Substitutions in a minibinder against a bacterial glycogen-binding domain protein

The target is a bacterial AMP-activated protein kinase glycogen-binding domain-containing protein.

Target sequence: MSSCLLWDVLKDRYIPYEVVGKDPETGKLIVRFTFDRPSATTVHLAGQFNNWTAPPSQGTPGTDNVPIEMKKDPKTGYWTVEWKIKPGRWQYKYVIDGGVVWSEDQANPLKENDGFGGYNSVAILSE

Starting minibinder: SRAEDRAFIKLLLDALDYPPLPDELMERFLDHINIDVYRMYWSRGNYFAVELAKARAAGDAAGAREFARRLEELKRRARRHVERDVAAVQ

Modelled complex:
């Protein structure tokens, strides 16, 4: 890693979330989330769109109540997932190592209080 | 949906050993609350409960004590939150 990366501190090295498609049958957006946590063993995405469901999950009413497992790219060490989410304003967090840590998205400046003394990240999803 | 949120709150209150809310009070409660906070209590509680069960099965007495403490602390915090929200709509 060259020292030139210090001069790039104001540039995003990756996009924390981005709409990459649309499901025309449902109107849901296909959204790619990217999270930089190379030391994690597992990462899941949890948010309003899946009712904050994370492993271990217990059945509660709702079809969206499933854990969203992310995959680590071995080249970059970034965790990614593509998920179908309706347009709107959505709060989310990353769940690290099965629930050991619930983390906001350090690459996303939009956030709201989580009710626990911390913050939820905010994704604004539009066509 | 509203029906899903109602069913969820009933499950959560039962898990917290909190008395069921009468129907009219439940509807005012649902109108008032931040459901996301209660959803996060549920998910974090599941984690502690499973880790407690694992520790007990493994004979890890120290781990079992710690996860039991965390679960009870979370349950107490959740019950206080319920009490505040109920009081706000009575």
């Amino acid at each position: 890693m060259s020292s030139c990366l210090l001069w790039d501190v104001l540039k995003d090295r990756y996009i924390p979330y981005e709409v990459v498609g649309k499901d025309p049958e449902t109107g849901k957006l296909i959204v790619r989330f990217t999270f930089d946590r190379p030391s994690a063993t597992t990462v899941h995405l949890a948010g309003q769109f899946n009712n904050w469901t994370a492993p271990p999950s217990q059945g509660t009413p709702g079809t969206d109540n499933v854990p969203i497992e992310m995959k680590k790219d071995p080249k970059t060490g970034y965790w990614t997932v593509e998920w179908k989410i309706k347009p709107g304003r959505w709060q989310y967090k990353y769940v690290i190592d099965g629930g050991v840590v619930w983390s906001e998205d350090q690459a996303n400046p939009l956030k709201e209080n989580d009710g626990f003394g911390g913050y939820n990240s905010v994704a604004i999803l539009s066509e | 949906s509203r029906a899903e949120d109602r069913a969820f709150i009933k499950l959560l209150l039962d898990a917290l050993d909190y008395p069921p809310l009468p129907d009219e009070l439940m509807e005012r409660f649902l109108d008032h609350i931040n459901i996301d906070v209660y959803r996060m209590y549920w998910s974090r509680g599941n984690y502690f409960a499973v880790e407690l069960a694992k520790a007990r099965a493994a004979g890890d007495a120290a781990g079992a004590r710690e996860f039991a403490r965390r679960l009870e602390e979370l349950k107490r915090r959740a019950r206080r939150h319920v009490e505040r929200d109920v009081a706000a709509v009575q």

All structures and binding outcomes here come from computation rather than measurement.

The first mutant, Tyr47Trp in helix 3 of the binder, leaves predicted affinity essentially unchanged. Both rings rest against the target's Pro56, Gly98, Gly99 and Val100, and tryptophan adds a hydrogen bond to the Gly98 backbone. That bond brings no clear benefit, so the starting design remains the template, the best design so far on which each mutant is built.

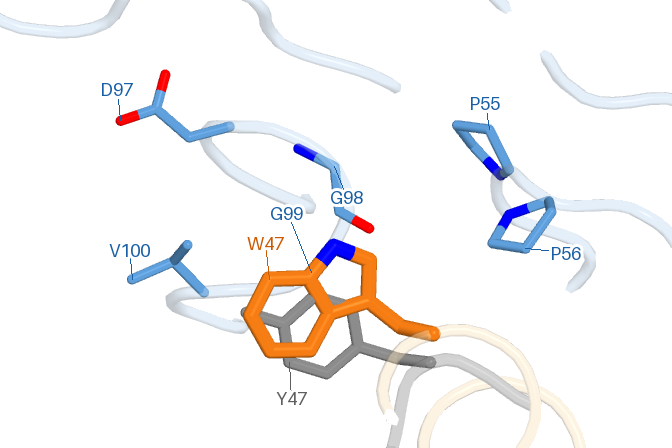
Tyr47Trp near the target's Pro56 and Gly98 to Val100, with the old side chain gray, the new one orange and target residues blue. These views use one predicted model apiece and draw its polar contacts as dashes; the text counts only contacts that most of the models share.

Phe8Ala, in helix 1, is predicted to stabilize the complex. Alanine touches the target's Thr60 just as phenylalanine does, so the contacts alone don't explain the gain. Possibly the bulky ring is an awkward fit beside this loop. Ala8 goes into the template.

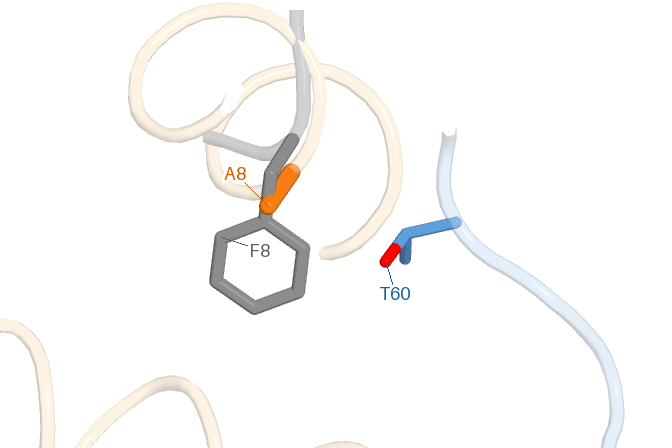
Phe8Ala beside the target's Thr60.

With Met40Gln in helix 3, predicted affinity increases. Either side chain lies against the target's aromatic Trp52, Trp102 and Phe116, and the binder's Ala8 now also touches Pro61. Glutamine has a similar reach to methionine but ends in an amide, which may suit a site that also has the polar Lys93 and Asn120 nearby. The substitution is kept.

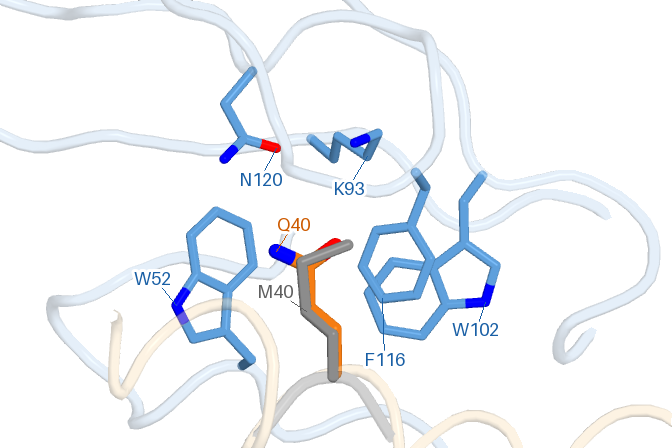
Met40Gln among the target's Trp52, Lys93, Trp102, Phe116 and Asn120.

The Ser43Met mutant underperforms in silico. Serine, on helix 3, hydrogen bonds to the backbone of the target's Trp52 and touches Trp102. Methionine contacts Trp52, Thr53 and Trp102 but cannot make that bond. The binder's Arg39 and Arg77 also lose their hydrogen bonds to the backbone of Pro61 and Phe116, respectively, which suggests that the longer side chain disturbs how the binder sits. Ser43 stays.

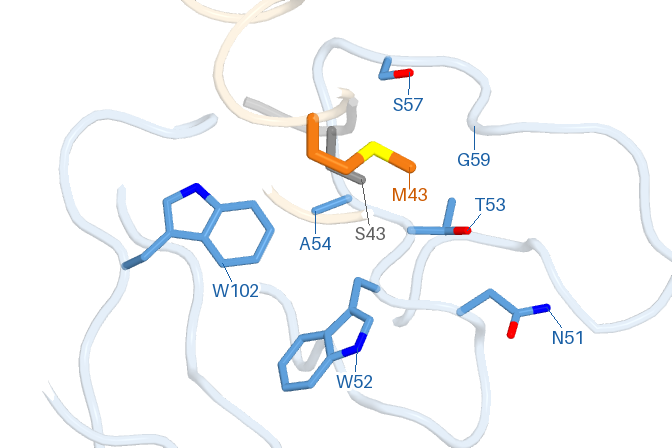
Ser43Met with the target's Trp52, Thr53 and Trp102.

Val50His makes no real difference to predicted binding. Further along helix 3, histidine leans on the target's Pro56 as valine does. This contact seems to accept either a small hydrocarbon or a polar ring, and the template keeps valine.

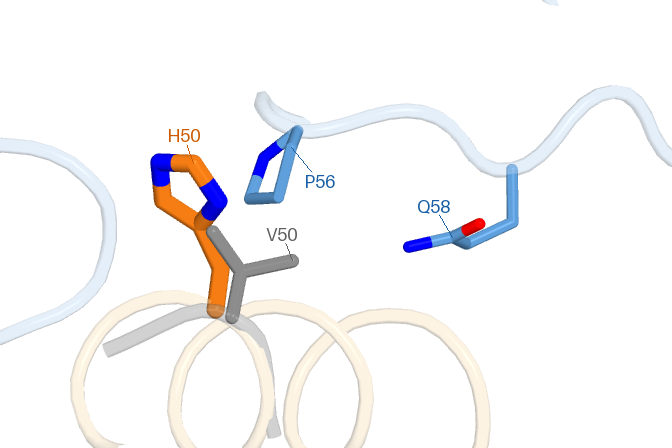
Val50His next to the target's Pro56 and Gln58.

Trp42Leu is expected to be a weaker binder. The indole on helix 3 both lies against the target's Thr60 and hydrogen bonds to it, whereas leucine, shorter and without a donor, finds no lasting contact. The binder's Asn46 picks up a hydrogen bond to Thr60, apparently too little to compensate. Tryptophan is retained.

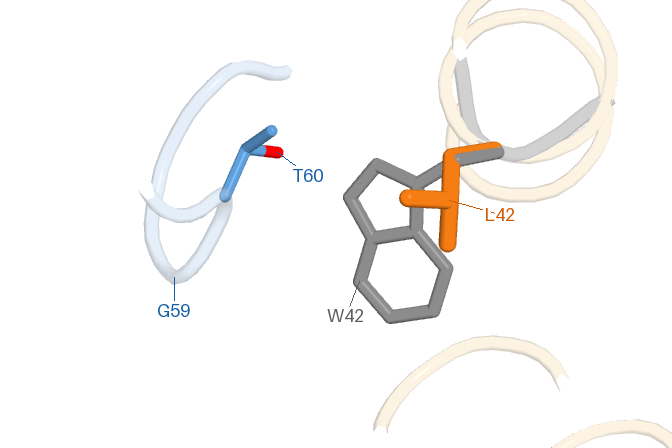
Trp42Leu by the target's Gly59 and Thr60.

For Asp36Asn, predicted affinity holds steady. Asparagine preserves this helix 3 position's hydrogen bonds and packing with the target's Gln48 and Trp52, while the binder's Gln40 gains a bond to Asn120. The negative charge therefore looks dispensable so long as shape and hydrogen bonding survive. The template is unchanged.

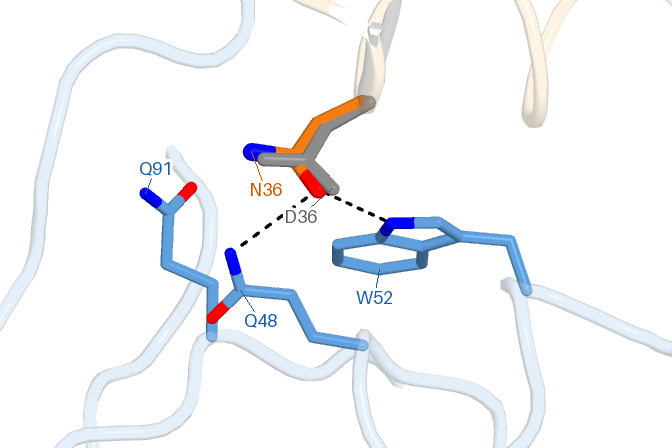
Asp36Asn with the target's Gln48, Trp52 and Gln91.

At the same position, Asp36Val is predicted to destabilize the complex severely. No reliable binding arrangement emerges, so there are no new contacts to inspect. Valine's branched hydrocarbon cannot hydrogen bond to the target's Gln48 and Trp52. Given that asparagine is tolerated, those bonds probably anchor the interface, and Asp36 remains.

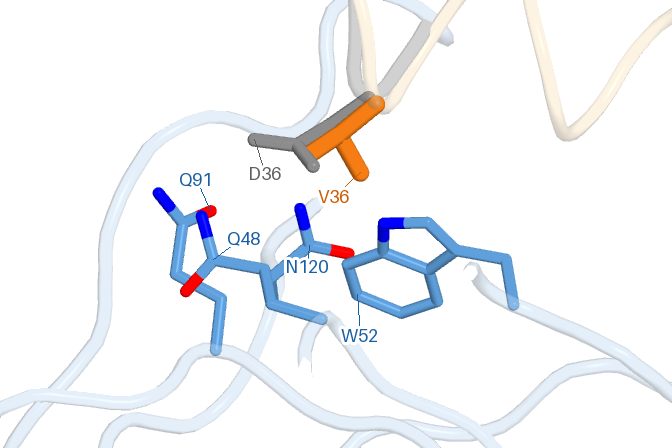
Asp36Val laid onto the earlier design's pose, near the target's Gln48, Trp52, Gln91 and Asn120.

Arg77Lys, in helix 4, performs about as well as the template in silico. Arginine rests on the target's Phe116 and hydrogen bonds to its backbone, while lysine only grazes it. Meanwhile the binder's Gln40 gains a hydrogen bond to Lys93. Either the changes offset each other or the arginine contact matters little. Lysine is not adopted.

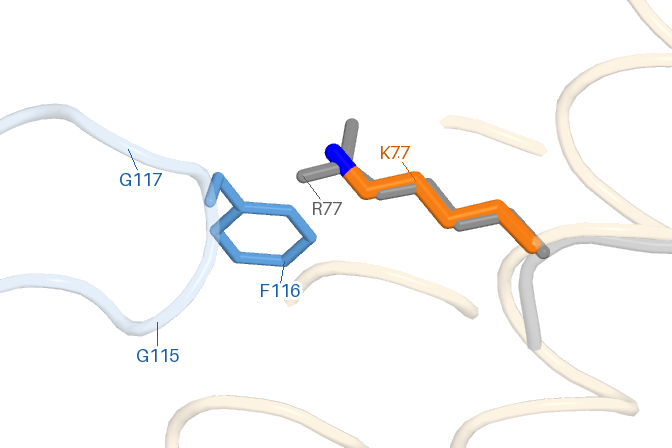
Arg77Lys beside the target's Gly115, Phe116 and Gly117.

Removing a hydroxyl with Tyr41Phe is neutral for predicted affinity. Both versions of this helix 3 residue sit against the target's Phe116, so the ring appears sufficient for the contact. Tyr41 stays in place.

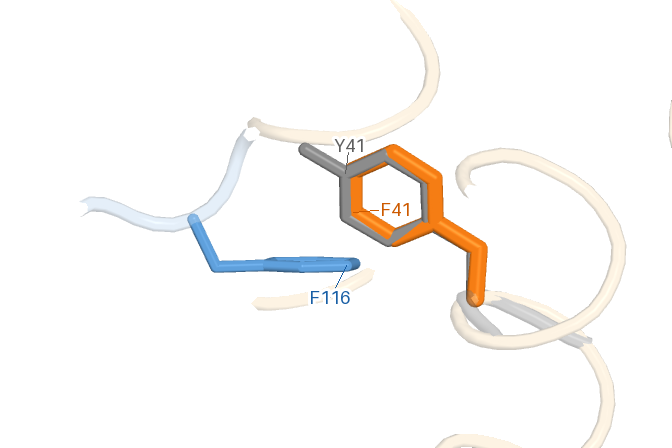
Tyr41Phe against the target's Phe116.

Gln40Ile is predicted to leave the complex about as stable as before. Isoleucine meets the same target rings as glutamine, those of Trp52, Trp102 and Phe116, and the binder's Arg44 no longer sits close to the like-charged Lys93. In this template, nonpolar packing seems to serve about as well as the amide. Glutamine carries on.

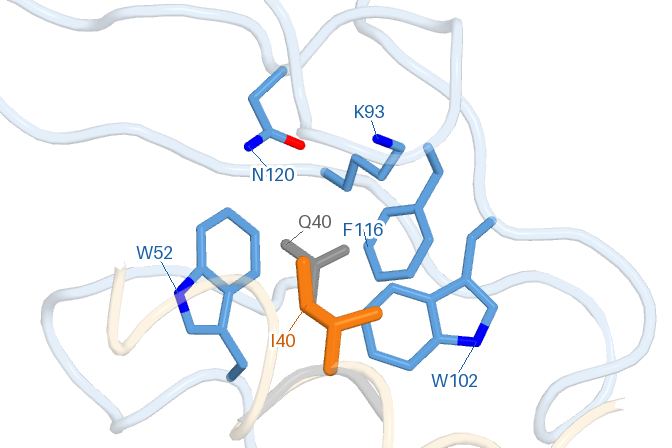
Gln40Ile surrounded by the target's Trp52, Lys93, Trp102, Phe116 and Asn120.

Tyr47Thr neither raises nor lowers predicted affinity appreciably. Tyrosine spans the target's Gly98, Gly99 and Val100. Threonine packs only against Gly99, but its hydroxyl bonds to the backbone of Pro55 and Gly98, plausibly making up for the lost ring. The binder's Ala8 and Arg39 also shift their contacts from Pro61 to Thr60. The template keeps Tyr47.

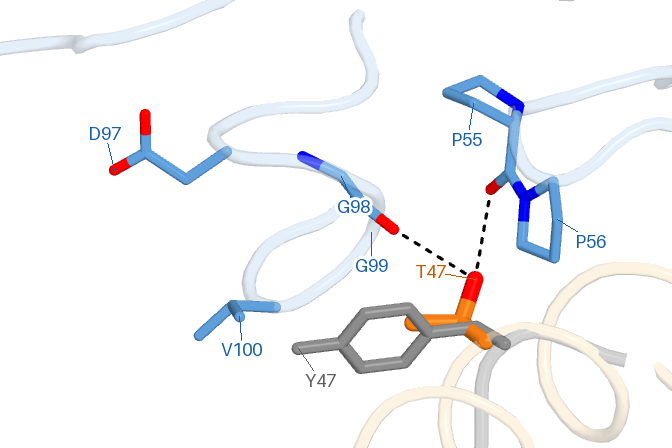
Tyr47Thr near the target's Pro55, Gly98, Gly99 and Val100.

Val37Leu outperforms the template in silico. From helix 3, valine reaches only the target's Phe116, while the longer leucine covers Gly115 as well. Glycine leaves its backbone exposed for close packing, and leucine generally suits a helix better than valine. The binder's Gln40 also gains a hydrogen bond to Lys93, though that bond appears with Arg77Lys too, without a net benefit. Leu37 joins Ala8 and Gln40 in the template.

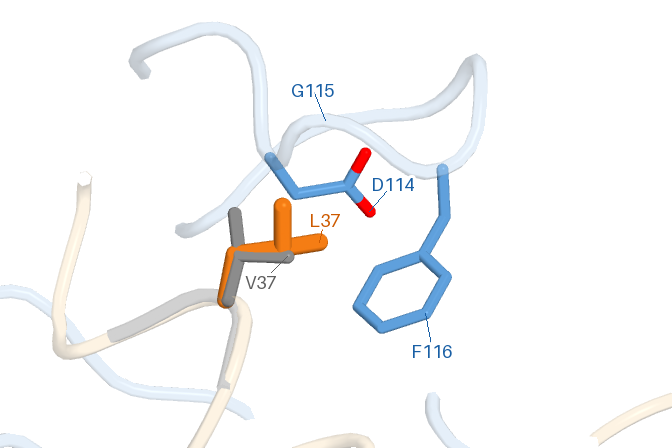
Val37Leu along the target's Asp114, Gly115 and Phe116.

Predicted affinity decreases with Tyr47Leu. Leucine keeps the target's Gly98 and Gly99 and touches Pro56, but gives up Val100. It offers neither the broad ring of tyrosine or tryptophan nor threonine's backbone hydrogen bonding, which may be why it falls short where they do not. It is discarded.

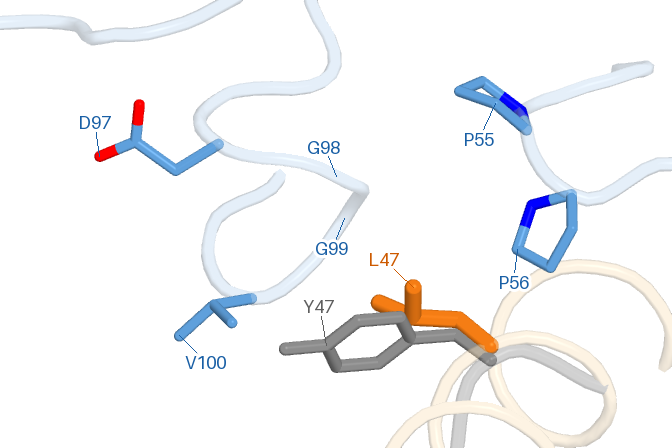
Tyr47Leu with the target's Pro56, Gly98, Gly99 and Val100.

Ser43Ile is expected to be a much weaker binder. Isoleucine still touches the target's Trp102, but the hydrogen bond to the Trp52 backbone disappears, as does the one between the binder's Gln40 and Lys93. As with methionine, a larger nonpolar group replaces a small hydroxyl, and branching close to the backbone may make it even harder to accommodate. Serine is kept.

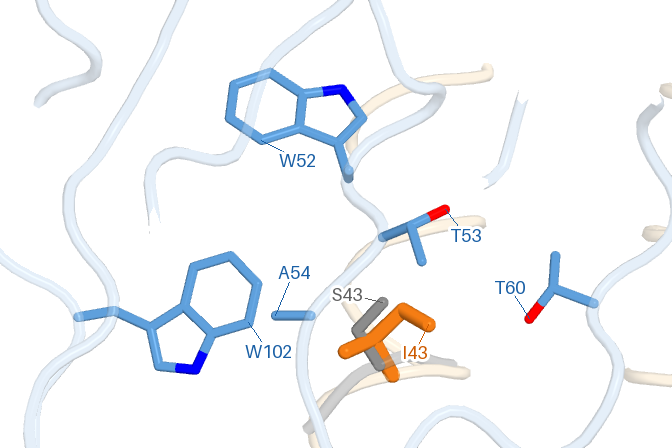
Ser43Ile near the target's Trp52, Thr53 and Trp102.

Asn46Glu is predicted to destabilize the complex. Asparagine, on helix 3, only brushes the target's Pro56, Ser57 and Gln58. Glutamate packs against Ser57 and hydrogen bonds to it and to the Gln58 backbone, and the binder's Ala8, Arg39 and Trp42 gain contacts at Gly59 or Thr60. These additions don't account for the loss, although stripping water from a carboxylate could be costly. The template retains Asn46.

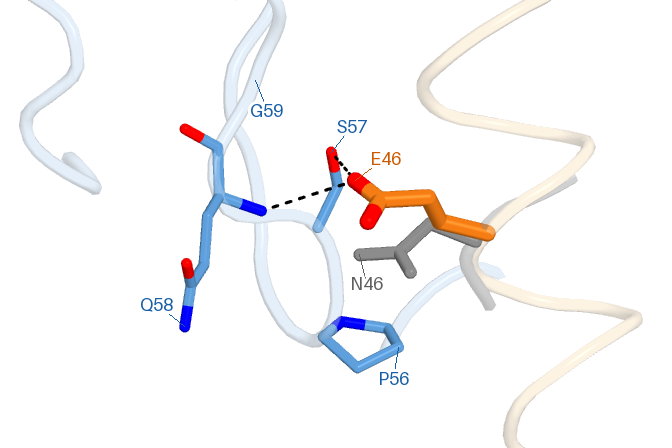
Asn46Glu beside the target loop from Pro56 to Gly59.

Tyr47Thr, now on the template carrying Leu37, again leaves predicted binding about level. Threonine trades the ring's contacts with the target's Gly98 and Val100 for a hydrogen bond to the Pro55 backbone, while still touching Gly99. A small polar side chain once more seems a fair exchange for the aromatic one, but is not carried forward.

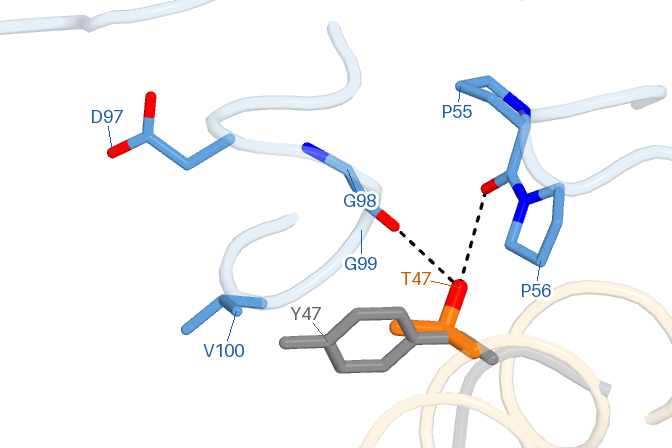
Tyr47Thr in the Leu37 template, near the target's Pro55, Gly98, Gly99 and Val100.

The substitution Asn46Thr lowers predicted affinity. Threonine sits more firmly against the target's Pro56 and Ser57 than asparagine does, so lost packing is no obvious explanation. Taken with glutamate, it suggests that closer contact with this loop is not useful from this position. Asparagine stays.

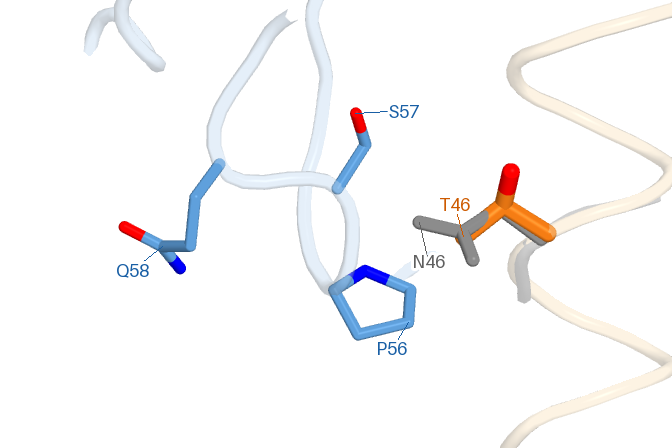
Asn46Thr next to the target's Pro56, Ser57 and Gln58.

Gln40Ile, repeated with Leu37 present, underperforms in silico. Glutamine here packs against the target's Trp52 and Phe116 and hydrogen bonds to Lys93. Isoleucine adds Trp102 but forfeits that bond, and the binder's Arg44 loses both its Phe116 contact and its unfavorable closeness to Lys93. The earlier template had no such hydrogen bond to lose, which may explain why the same substitution is neutral there. Gln40 is retained.

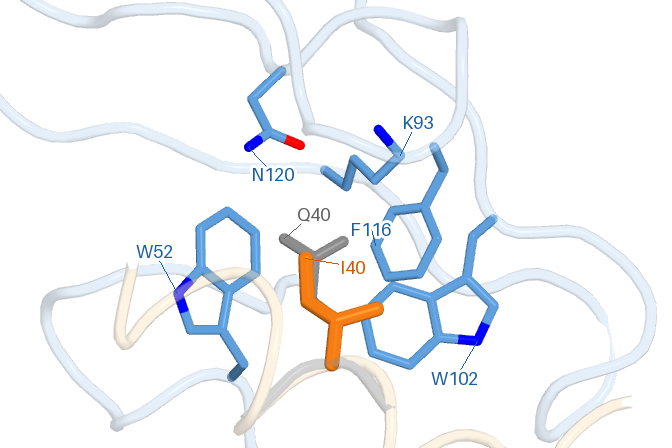
Gln40Ile in the Leu37 template, among the target's Trp52, Lys93, Trp102 and Phe116.

The best design overall combines Phe8Ala, Val37Leu and Met40Gln. It has a confidently modelled interface and is expected to be a much stronger binder than the starting design.

Final sequence: SRAEDRAAIKLLLDALDYPPLPDELMERFLDHINIDLYRQYWSRGNYFAVELAKARAAGDAAGAREFARRLEELKRRARRHVERDVAAVQ

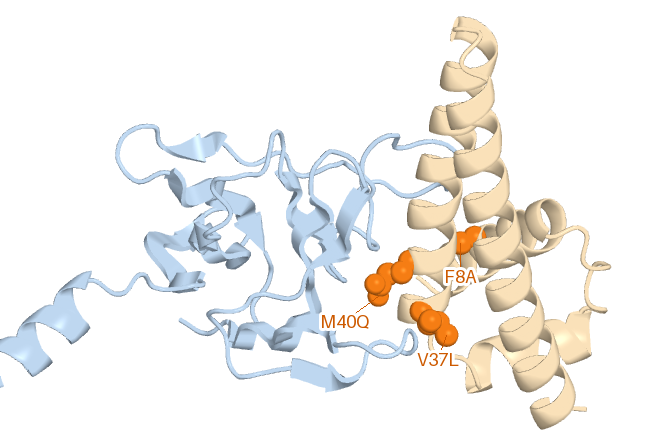
The final complex, with the target pale blue, the binder pale orange and side chains that differ from the start as orange spheres.

The predictions favor a binder whose helix 3 lies across the target's Trp52, Trp102 and Phe116, held by well-placed hydrogen bonds. Binder position 36 needs aspartate or asparagine to engage Gln48 and Trp52, and position 43 favors a small serine that bonds to the Trp52 backbone. The nonpolar replacements tried at these positions include the largest predicted losses. Tryptophan is preferred at 42 for reaching the Thr60 loop, and leucine at 37 for covering Gly115 and Phe116. With Leu37 present, position 40 favors glutamine, which can both pack on the rings and bond to Lys93.

Elsewhere on the binder, the predictions prefer alanine to phenylalanine at 8, and accept tyrosine or phenylalanine at 41, valine or histidine at 50, and arginine or lysine at 77. Position 47 takes tyrosine, tryptophan or a hydrogen-bonding threonine, but leucine is best avoided. At 46, a lightly touching asparagine is favored over glutamate or threonine, even though both make more contact with the target.